# Mutants of a minibinder against a glutaredoxin domain-containing protein

The target is a glutaredoxin domain-containing protein from Mesangiospermae.

Target sequence: MDKVIMKLASERAVVVFVRSNCGMCHAVTSLLQGELGVNAAVHELDKDPRGRDMERELSRRLGGAAVPAVFVGGSLVGGTNRVMSLHLAGDLVPMLKNAGALWL

Starting minibinder: NKVKAIKSKTRSFVDSNGRRKKIQLLYYIWEDGTYTPFPFAFVYDEKKGEVETIELPIITVPSEGEVDDYLESIIEALK

Co-folded model of the target and the binder:
Amino acid sequence: MDKVIMKLASERAVVVFVRSNCGMCHAVTSLLQGELGVNAAVHELDKDPRGRDMERELSRRLGGAAVPAVFVGGSLVGGTNRVMSLHLAGDLVPMLKNAGALWL
Amino acid sequence: NKVKAIKSKTRSFVDSNGRRKKIQLLYYIWEDGTYTPFPFAFVYDEKKGEVETIELPIITVPSEGEVDDYLESIIEALK
Repeated sequence: MDKVIMKLASERAVVVFVRSNCGMCHAVTSLLQGELGVNAAVHELDKDPRGRDMERELSRRLGGAAVPAVFVGGSLVGGTNRVMSLHLAGDLVPMLKNAGALWL
Repeated sequence: NKVKAIKSKTRSFVDSNGRRKKIQLLYYIWEDGTYTPFPFAFVYDEKKGEVETIELPIITVPSEGEVDDYLESIIEALK
């Protein structure tokens, strides 16, 4: 299962694992795609036959809720609170630029 | 009713304990011209470098200025 997640997470500069009816997922994807203009790949676990196994692995890695799970440059950044902490600290945009997800 | 856009507002403030904080509130903009804040907001503590999520009621307001007023009322409650 770890290899499947890492393969999907490496396909774009930013990959977000979500459930389709998840308010926190909406907040994170709206920040990335709408506010920051990142071309993030969004992977919906509730629509993947592997989704339950992927949720268990993501929950284990995050130490809590499995979604949203945000990968930047193929590395797990974190869930909702970590991503929002980075953003509000002013650290998220530099991280995205270093991964090639944003340009200046 | 259909979502036209999702936007956010971020404000910095100092609470009654002197802690520097930021709050971010996301809100839906509907095609009928109304605004619905998300039923939660993110409160960032600059010293800890951590976000806490606060729960909010569901309200819908007719203008973006009323979203601003609502956000200010949340900030006053957090101080």

All structures and changes in binding described here come from a computational model, and none has been observed experimentally.

Mutant 1. I6M leaves the predicted chance of binding about where it is in the starting design, our first baseline. Binder Ile6, on strand 1, rests against target Ser30. Methionine keeps that contact and also reaches target His26, but the extra reach seems to be worth little, perhaps because a flexible chain costs more to hold in place. Ile6 stays.

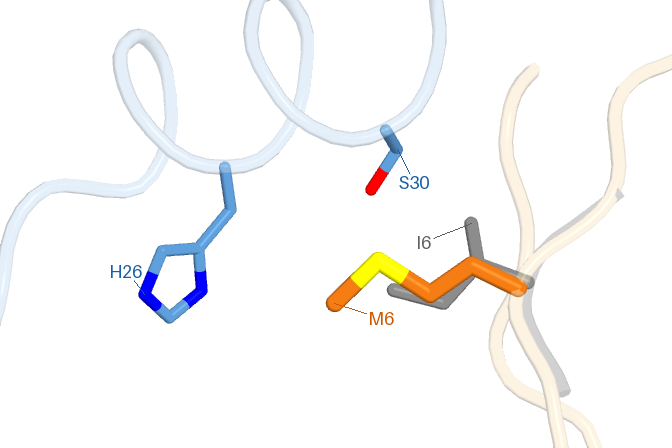
I6M beside target His26 and Ser30, with the old side chain in gray, the new one in orange and the target's residues in blue. In every panel, a dashed line is a polar contact in that particular model; a bond that most other predictions lack is treated as absent in the text.

Mutant 2. K22R makes the design less likely to bind, by the model. Binder Lys22, on strand 2, donates a hydrogen bond to the backbone of target Leu88. Arginine preserves both that bond and the positive charge, so the contacts do not explain the drop.

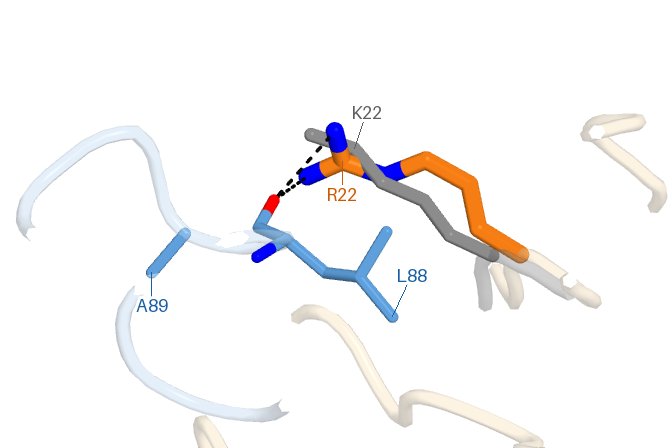
K22R with target Leu88 and Ala89.

Mutant 3. With V51Y, the model finds binding far less likely. Binder Val51, on strand 5, lies against target Met84 and Ser85, while its backbone hydrogen-bonds to target Asn81 and Ser85. The tyrosine mutant cannot be placed reliably on the target. Those backbone bonds imply a close approach between strand and helix, which probably leaves no room for a large ring.

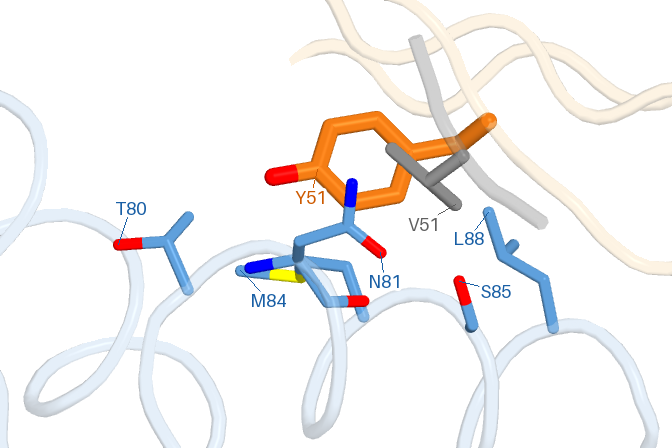
V51Y among target Thr80, Asn81, Met84, Ser85 and Leu88.

Mutant 4. K22V lowers the modelled likelihood of binding. Valine's short side chain cannot make the lysine's hydrogen bond to the backbone of target Leu88, and it only grazes that residue. The lost bond may contribute, but arginine keeps it and also falls behind, so something else about lysine seems to matter. The binder retains Lys22.

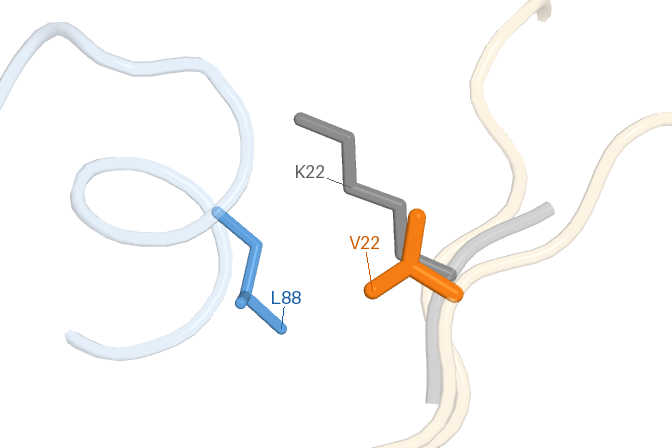
K22V next to target Leu88.

Mutant 5. The F40Y mutant is, by the model, about as likely to bind as the baseline. Binder Phe40, on strand 4, covers target Gly23, Met24 and Ala27. Tyrosine does the same and adds a hydrogen bond to the Gly23 backbone. Nearby, binder Phe38 picks up target Ser30, while binder Leu26 loses target Ala27. These gains and losses may simply cancel, and the mutation is not kept.

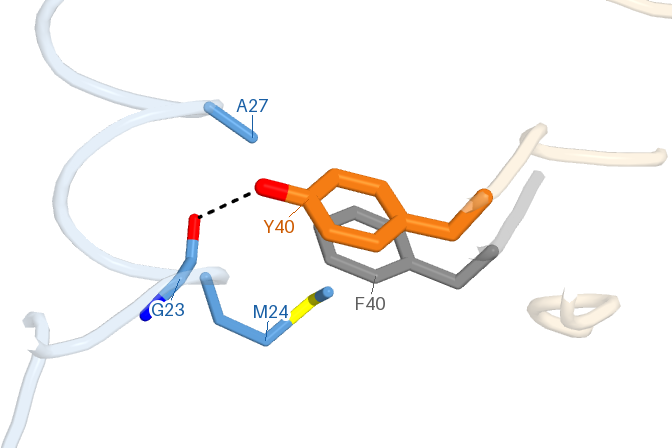
F40Y with target Gly23, Met24 and Ala27.

Mutant 6. F42H is predicted to make binding less likely. On strand 4, binder Phe42 bridges two helical stretches of the target, touching Met24 and Ala27 on one side and Thr80 and Met84 on the other. Histidine holds on to Met84 alone. Its smaller, more polar ring appears unable to span this largely nonpolar surface.

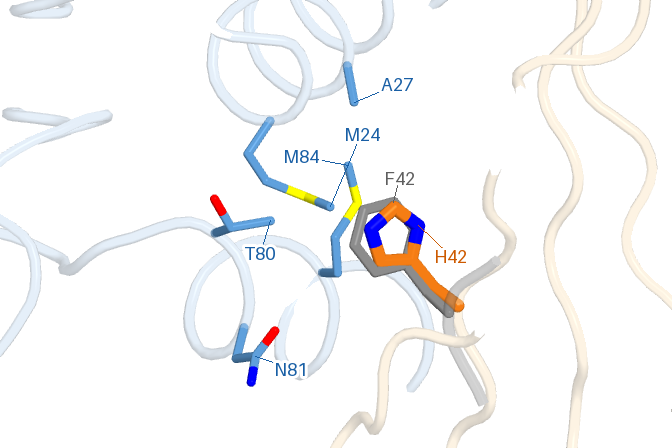
F42H among target Met24, Ala27, Thr80, Asn81 and Met84.

Mutant 7. Binding becomes far less likely in the model with F42D. There is no trustworthy pose from which to read new contacts. Aspartate removes the ring that reaches from target Met24 to Met84, and it would presumably bury a charge among side chains that offer little to replace the water around it.

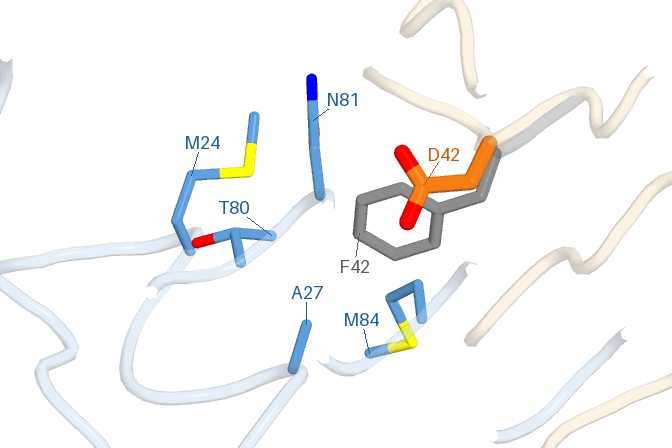
F42D laid onto the baseline's pose, with target Met24, Ala27, Thr80, Asn81 and Met84.

Mutant 8. F42M sharply reduces the predicted chance of binding, and the model settles on no convincing arrangement of the complex. Methionine is nonpolar and fairly large, so hydrophobicity alone does not seem to be enough here. Taken with histidine and aspartate, it suggests that the site prefers a broad, rigid, nonpolar ring. Binder Phe42 remains.

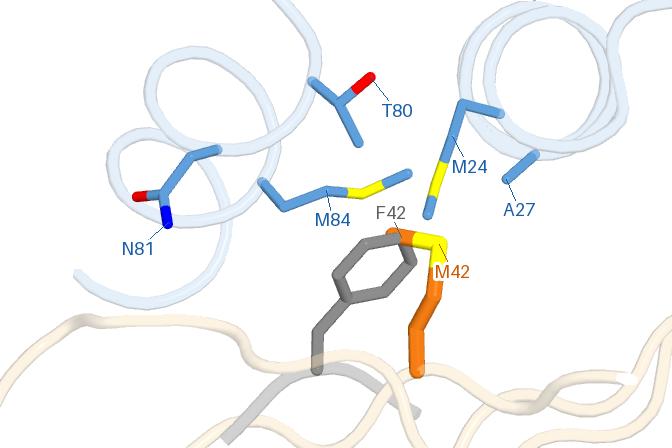
F42M with target Met24, Ala27, Thr80, Asn81 and Met84.

Mutant 9. Y44F makes the design more likely to bind, by the model. Binder Tyr44, on strand 4, lies against target Ser85, Leu88 and Ala89, and phenylalanine touches the same residues, so the contacts alone do not account for the gain. The tyrosine hydroxyl makes no hydrogen bond to the target, and removing it may spare the cost of partly burying a polar group. This mutant becomes the baseline.

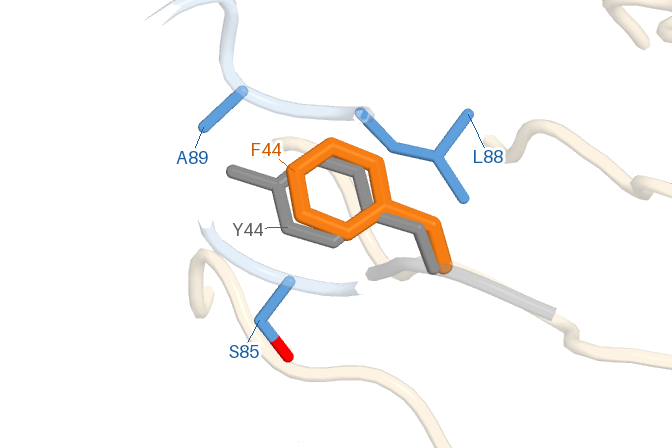
Y44F beside target Ser85, Leu88 and Ala89.

Mutant 10. The model rates F44M less likely to bind than the new baseline. Methionine still meets target Leu88 and Ala89 but gives up the contact that binder Phe44 makes with target Ser85. A narrow, flexible chain probably covers this helix face less well than a flat ring does.

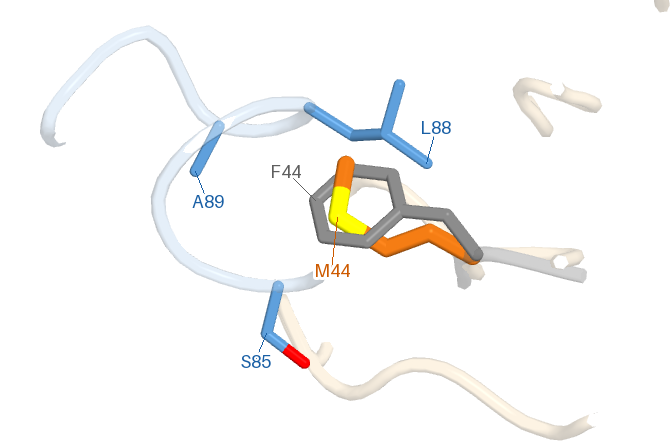
F44M with target Ser85, Leu88 and Ala89.

Mutant 11. L26Y raises the predicted likelihood of binding. From strand 2, binder Leu26 reaches only target Ala27, whereas tyrosine extends to target Ser30 and Met84 as well. It makes no hydrogen bond to the target, so the benefit plausibly comes from the larger ring filling space between the helices. Tyr26 is carried forward with Phe44 in the baseline.

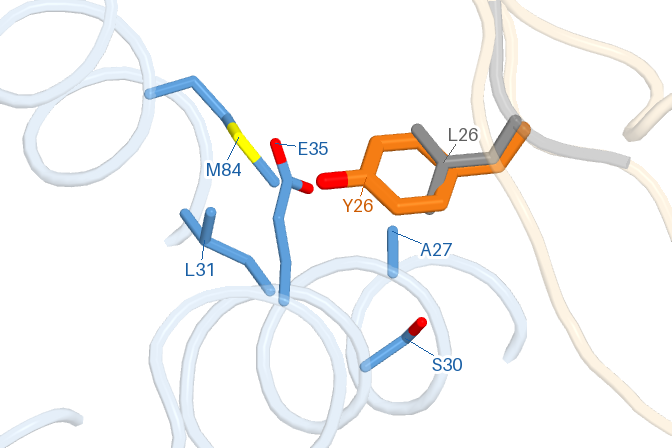
L26Y among target Ala27, Ser30, Leu31, Glu35 and Met84.

Mutant 12. F40Y, made on this baseline, leaves the design less likely to bind in the model. The tyrosine hydrogen-bonds to the backbone of target Gly23 and Met24 and still leans on Met24, but it loses the phenylalanine's packing against target Gly23 and Ala27. The same mutation is neutral in mutant 5, before Y44F and L26Y. In the altered setting, the ring may be unable to satisfy its hydroxyl and stay seated at once.

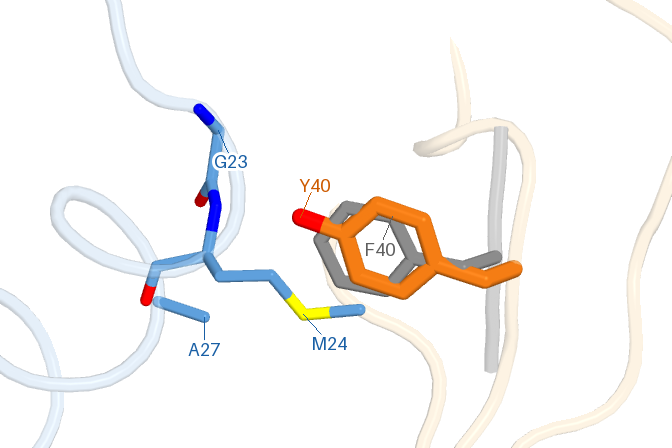
F40Y in the binder carrying Tyr26 and Phe44, with target Gly23, Met24 and Ala27.

Mutant 13. With F44R, the computed chance of binding falls steeply. Arginine touches target Leu88 and Ala89 and loses Ser85, just as methionine does, yet the penalty is larger. The difference may lie in its charged end, which is poorly suited to a leucine and alanine surface.

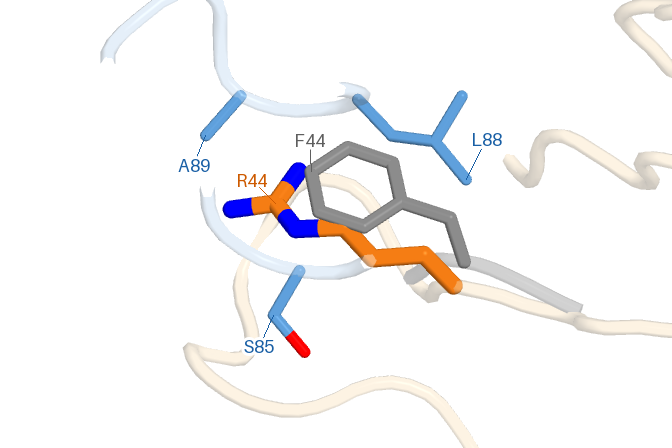
F44R beside target Ser85, Leu88 and Ala89.

Mutant 14. V51Q gives a design that the model considers much less likely to bind. In the current baseline, binder Val51 nestles against target Asn81, Met84 and Ser85, with a backbone hydrogen bond to Ser85. The glutamine mutant has no dependable placement. As with tyrosine, a longer and more polar side chain probably fits badly where compact, strand-favoring valine sits.

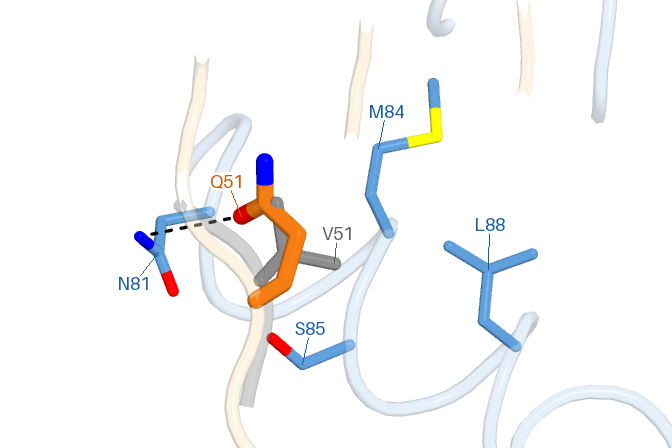
V51Q with target Asn81, Met84, Ser85 and Leu88.

Mutant 15. F44T makes binding far less likely, according to the model, which is also unsure how this mutant would dock. Threonine suits a strand, but it is small and partly polar, and presumably cannot replace the ring across target Ser85, Leu88 and Ala89.

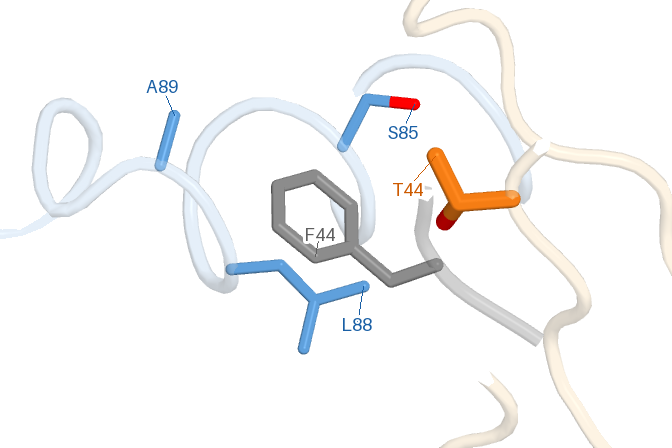
F44T next to target Ser85, Leu88 and Ala89.

Mutant 16. For F44V, the predicted likelihood of binding is far below the baseline's. Valine keeps target Leu88 but falls short of Ser85 and Ala89. Since it is entirely nonpolar, the result points to a need for size and reach as well as hydrophobicity. Binder Phe44 stays.

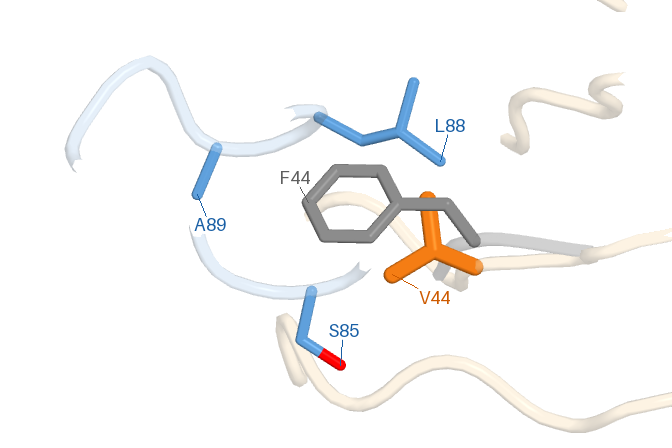
F44V with target Ser85, Leu88 and Ala89.

Mutant 17. Y28F makes no appreciable difference to how likely the model finds binding. Binder Tyr28, on strand 2, hydrogen-bonds to target His26, while phenylalanine, lacking the hydroxyl, hardly meets it. The bond apparently adds little, perhaps because water serves the histidine about as well. The baseline keeps Tyr28.

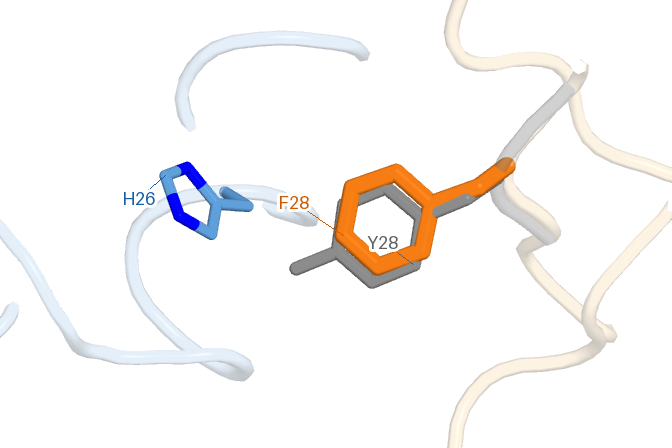
Y28F beside target His26.

Mutant 18. With T10F, the modelled chance of binding is essentially unchanged. Binder Thr10, on strand 1, only brushes target Leu88, and phenylalanine makes fuller contact with it. Meanwhile, binder Gln24 leaves target Leu88 and hydrogen-bonds to target Glu35, and binder Tyr26 loses target Met84. The ring seems to redistribute contacts without a net benefit, and it is not carried forward.

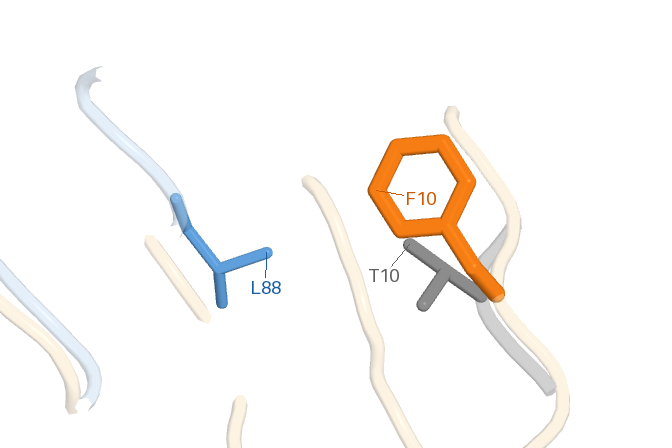
T10F next to target Leu88.

Mutant 19. F40M is less likely to bind than the baseline, by the model. Methionine retains target Met24 but leaves Gly23 and Ala27, and the hydrogen bond from binder Thr53 to target Asn81 also disappears. Glycine and alanine expose a shallow helix surface that probably suits a flat ring. Mutant 12 loses the same packing and also falls behind, while the neutral mutant 5 keeps it.

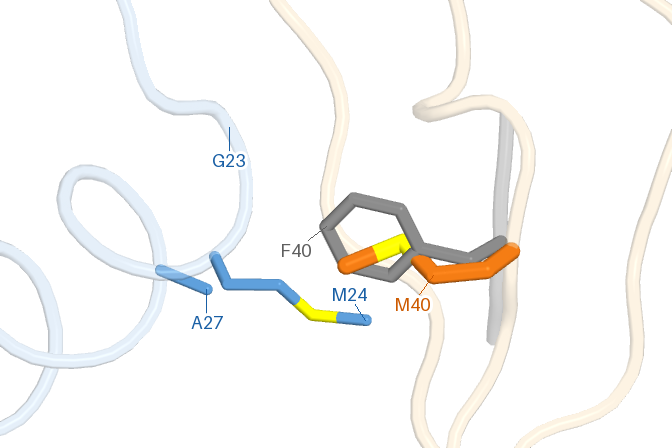
F40M with target Gly23, Met24 and Ala27.

The best design overall is mutant 11, which carries L26Y/Y44F. The model places it confidently on the target and finds it far more likely to bind than the starting design.

Final minibinder: NKVKAIKSKTRSFVDSNGRRKKIQLYYYIWEDGTYTPFPFAFVFDEKKGEVETIELPIITVPSEGEVDDYLESIIEALK

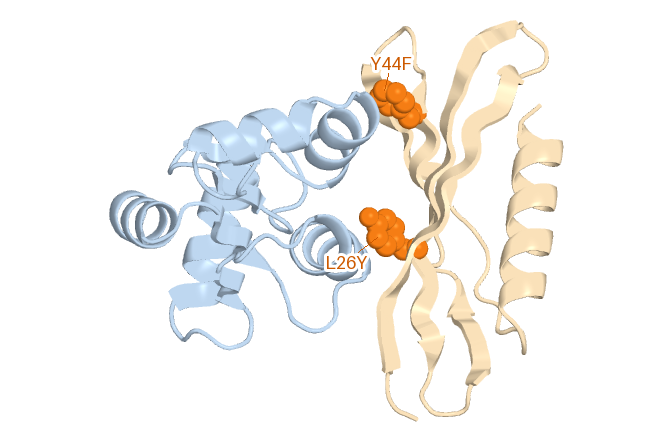
The whole final complex, with the target in pale blue, the binder in pale orange and the side chains changed by L26Y/Y44F as orange spheres.

Against this target, the predictions favor a sheet that lays aromatic rings across the helices. Binder Phe40 covers target Gly23, Met24 and Ala27, and binder Phe42 spans from target Met24 and Ala27 to Thr80 and Met84. Binder Phe44 lies over target Ser85, Leu88 and Ala89, while binder Tyr26 links target Ala27 and Ser30 with Met84. Alongside these rings, the model prefers a compact valine at binder position 51, close to target Met84 and Ser85, and lysine over arginine or valine at binder position 22.

The predictions argue against small, flexible or charged replacements for binder Phe42 and Phe44, against methionine at position 40, and against long or bulky side chains at position 51. A ring hydroxyl is disfavored at binder position 44 and is at best neutral at 40, even when it forms hydrogen bonds. The mutations tried at binder positions 6, 10 and 28 matter little, which suggests that keeping the central rings well seated counts for more than adding contacts around them.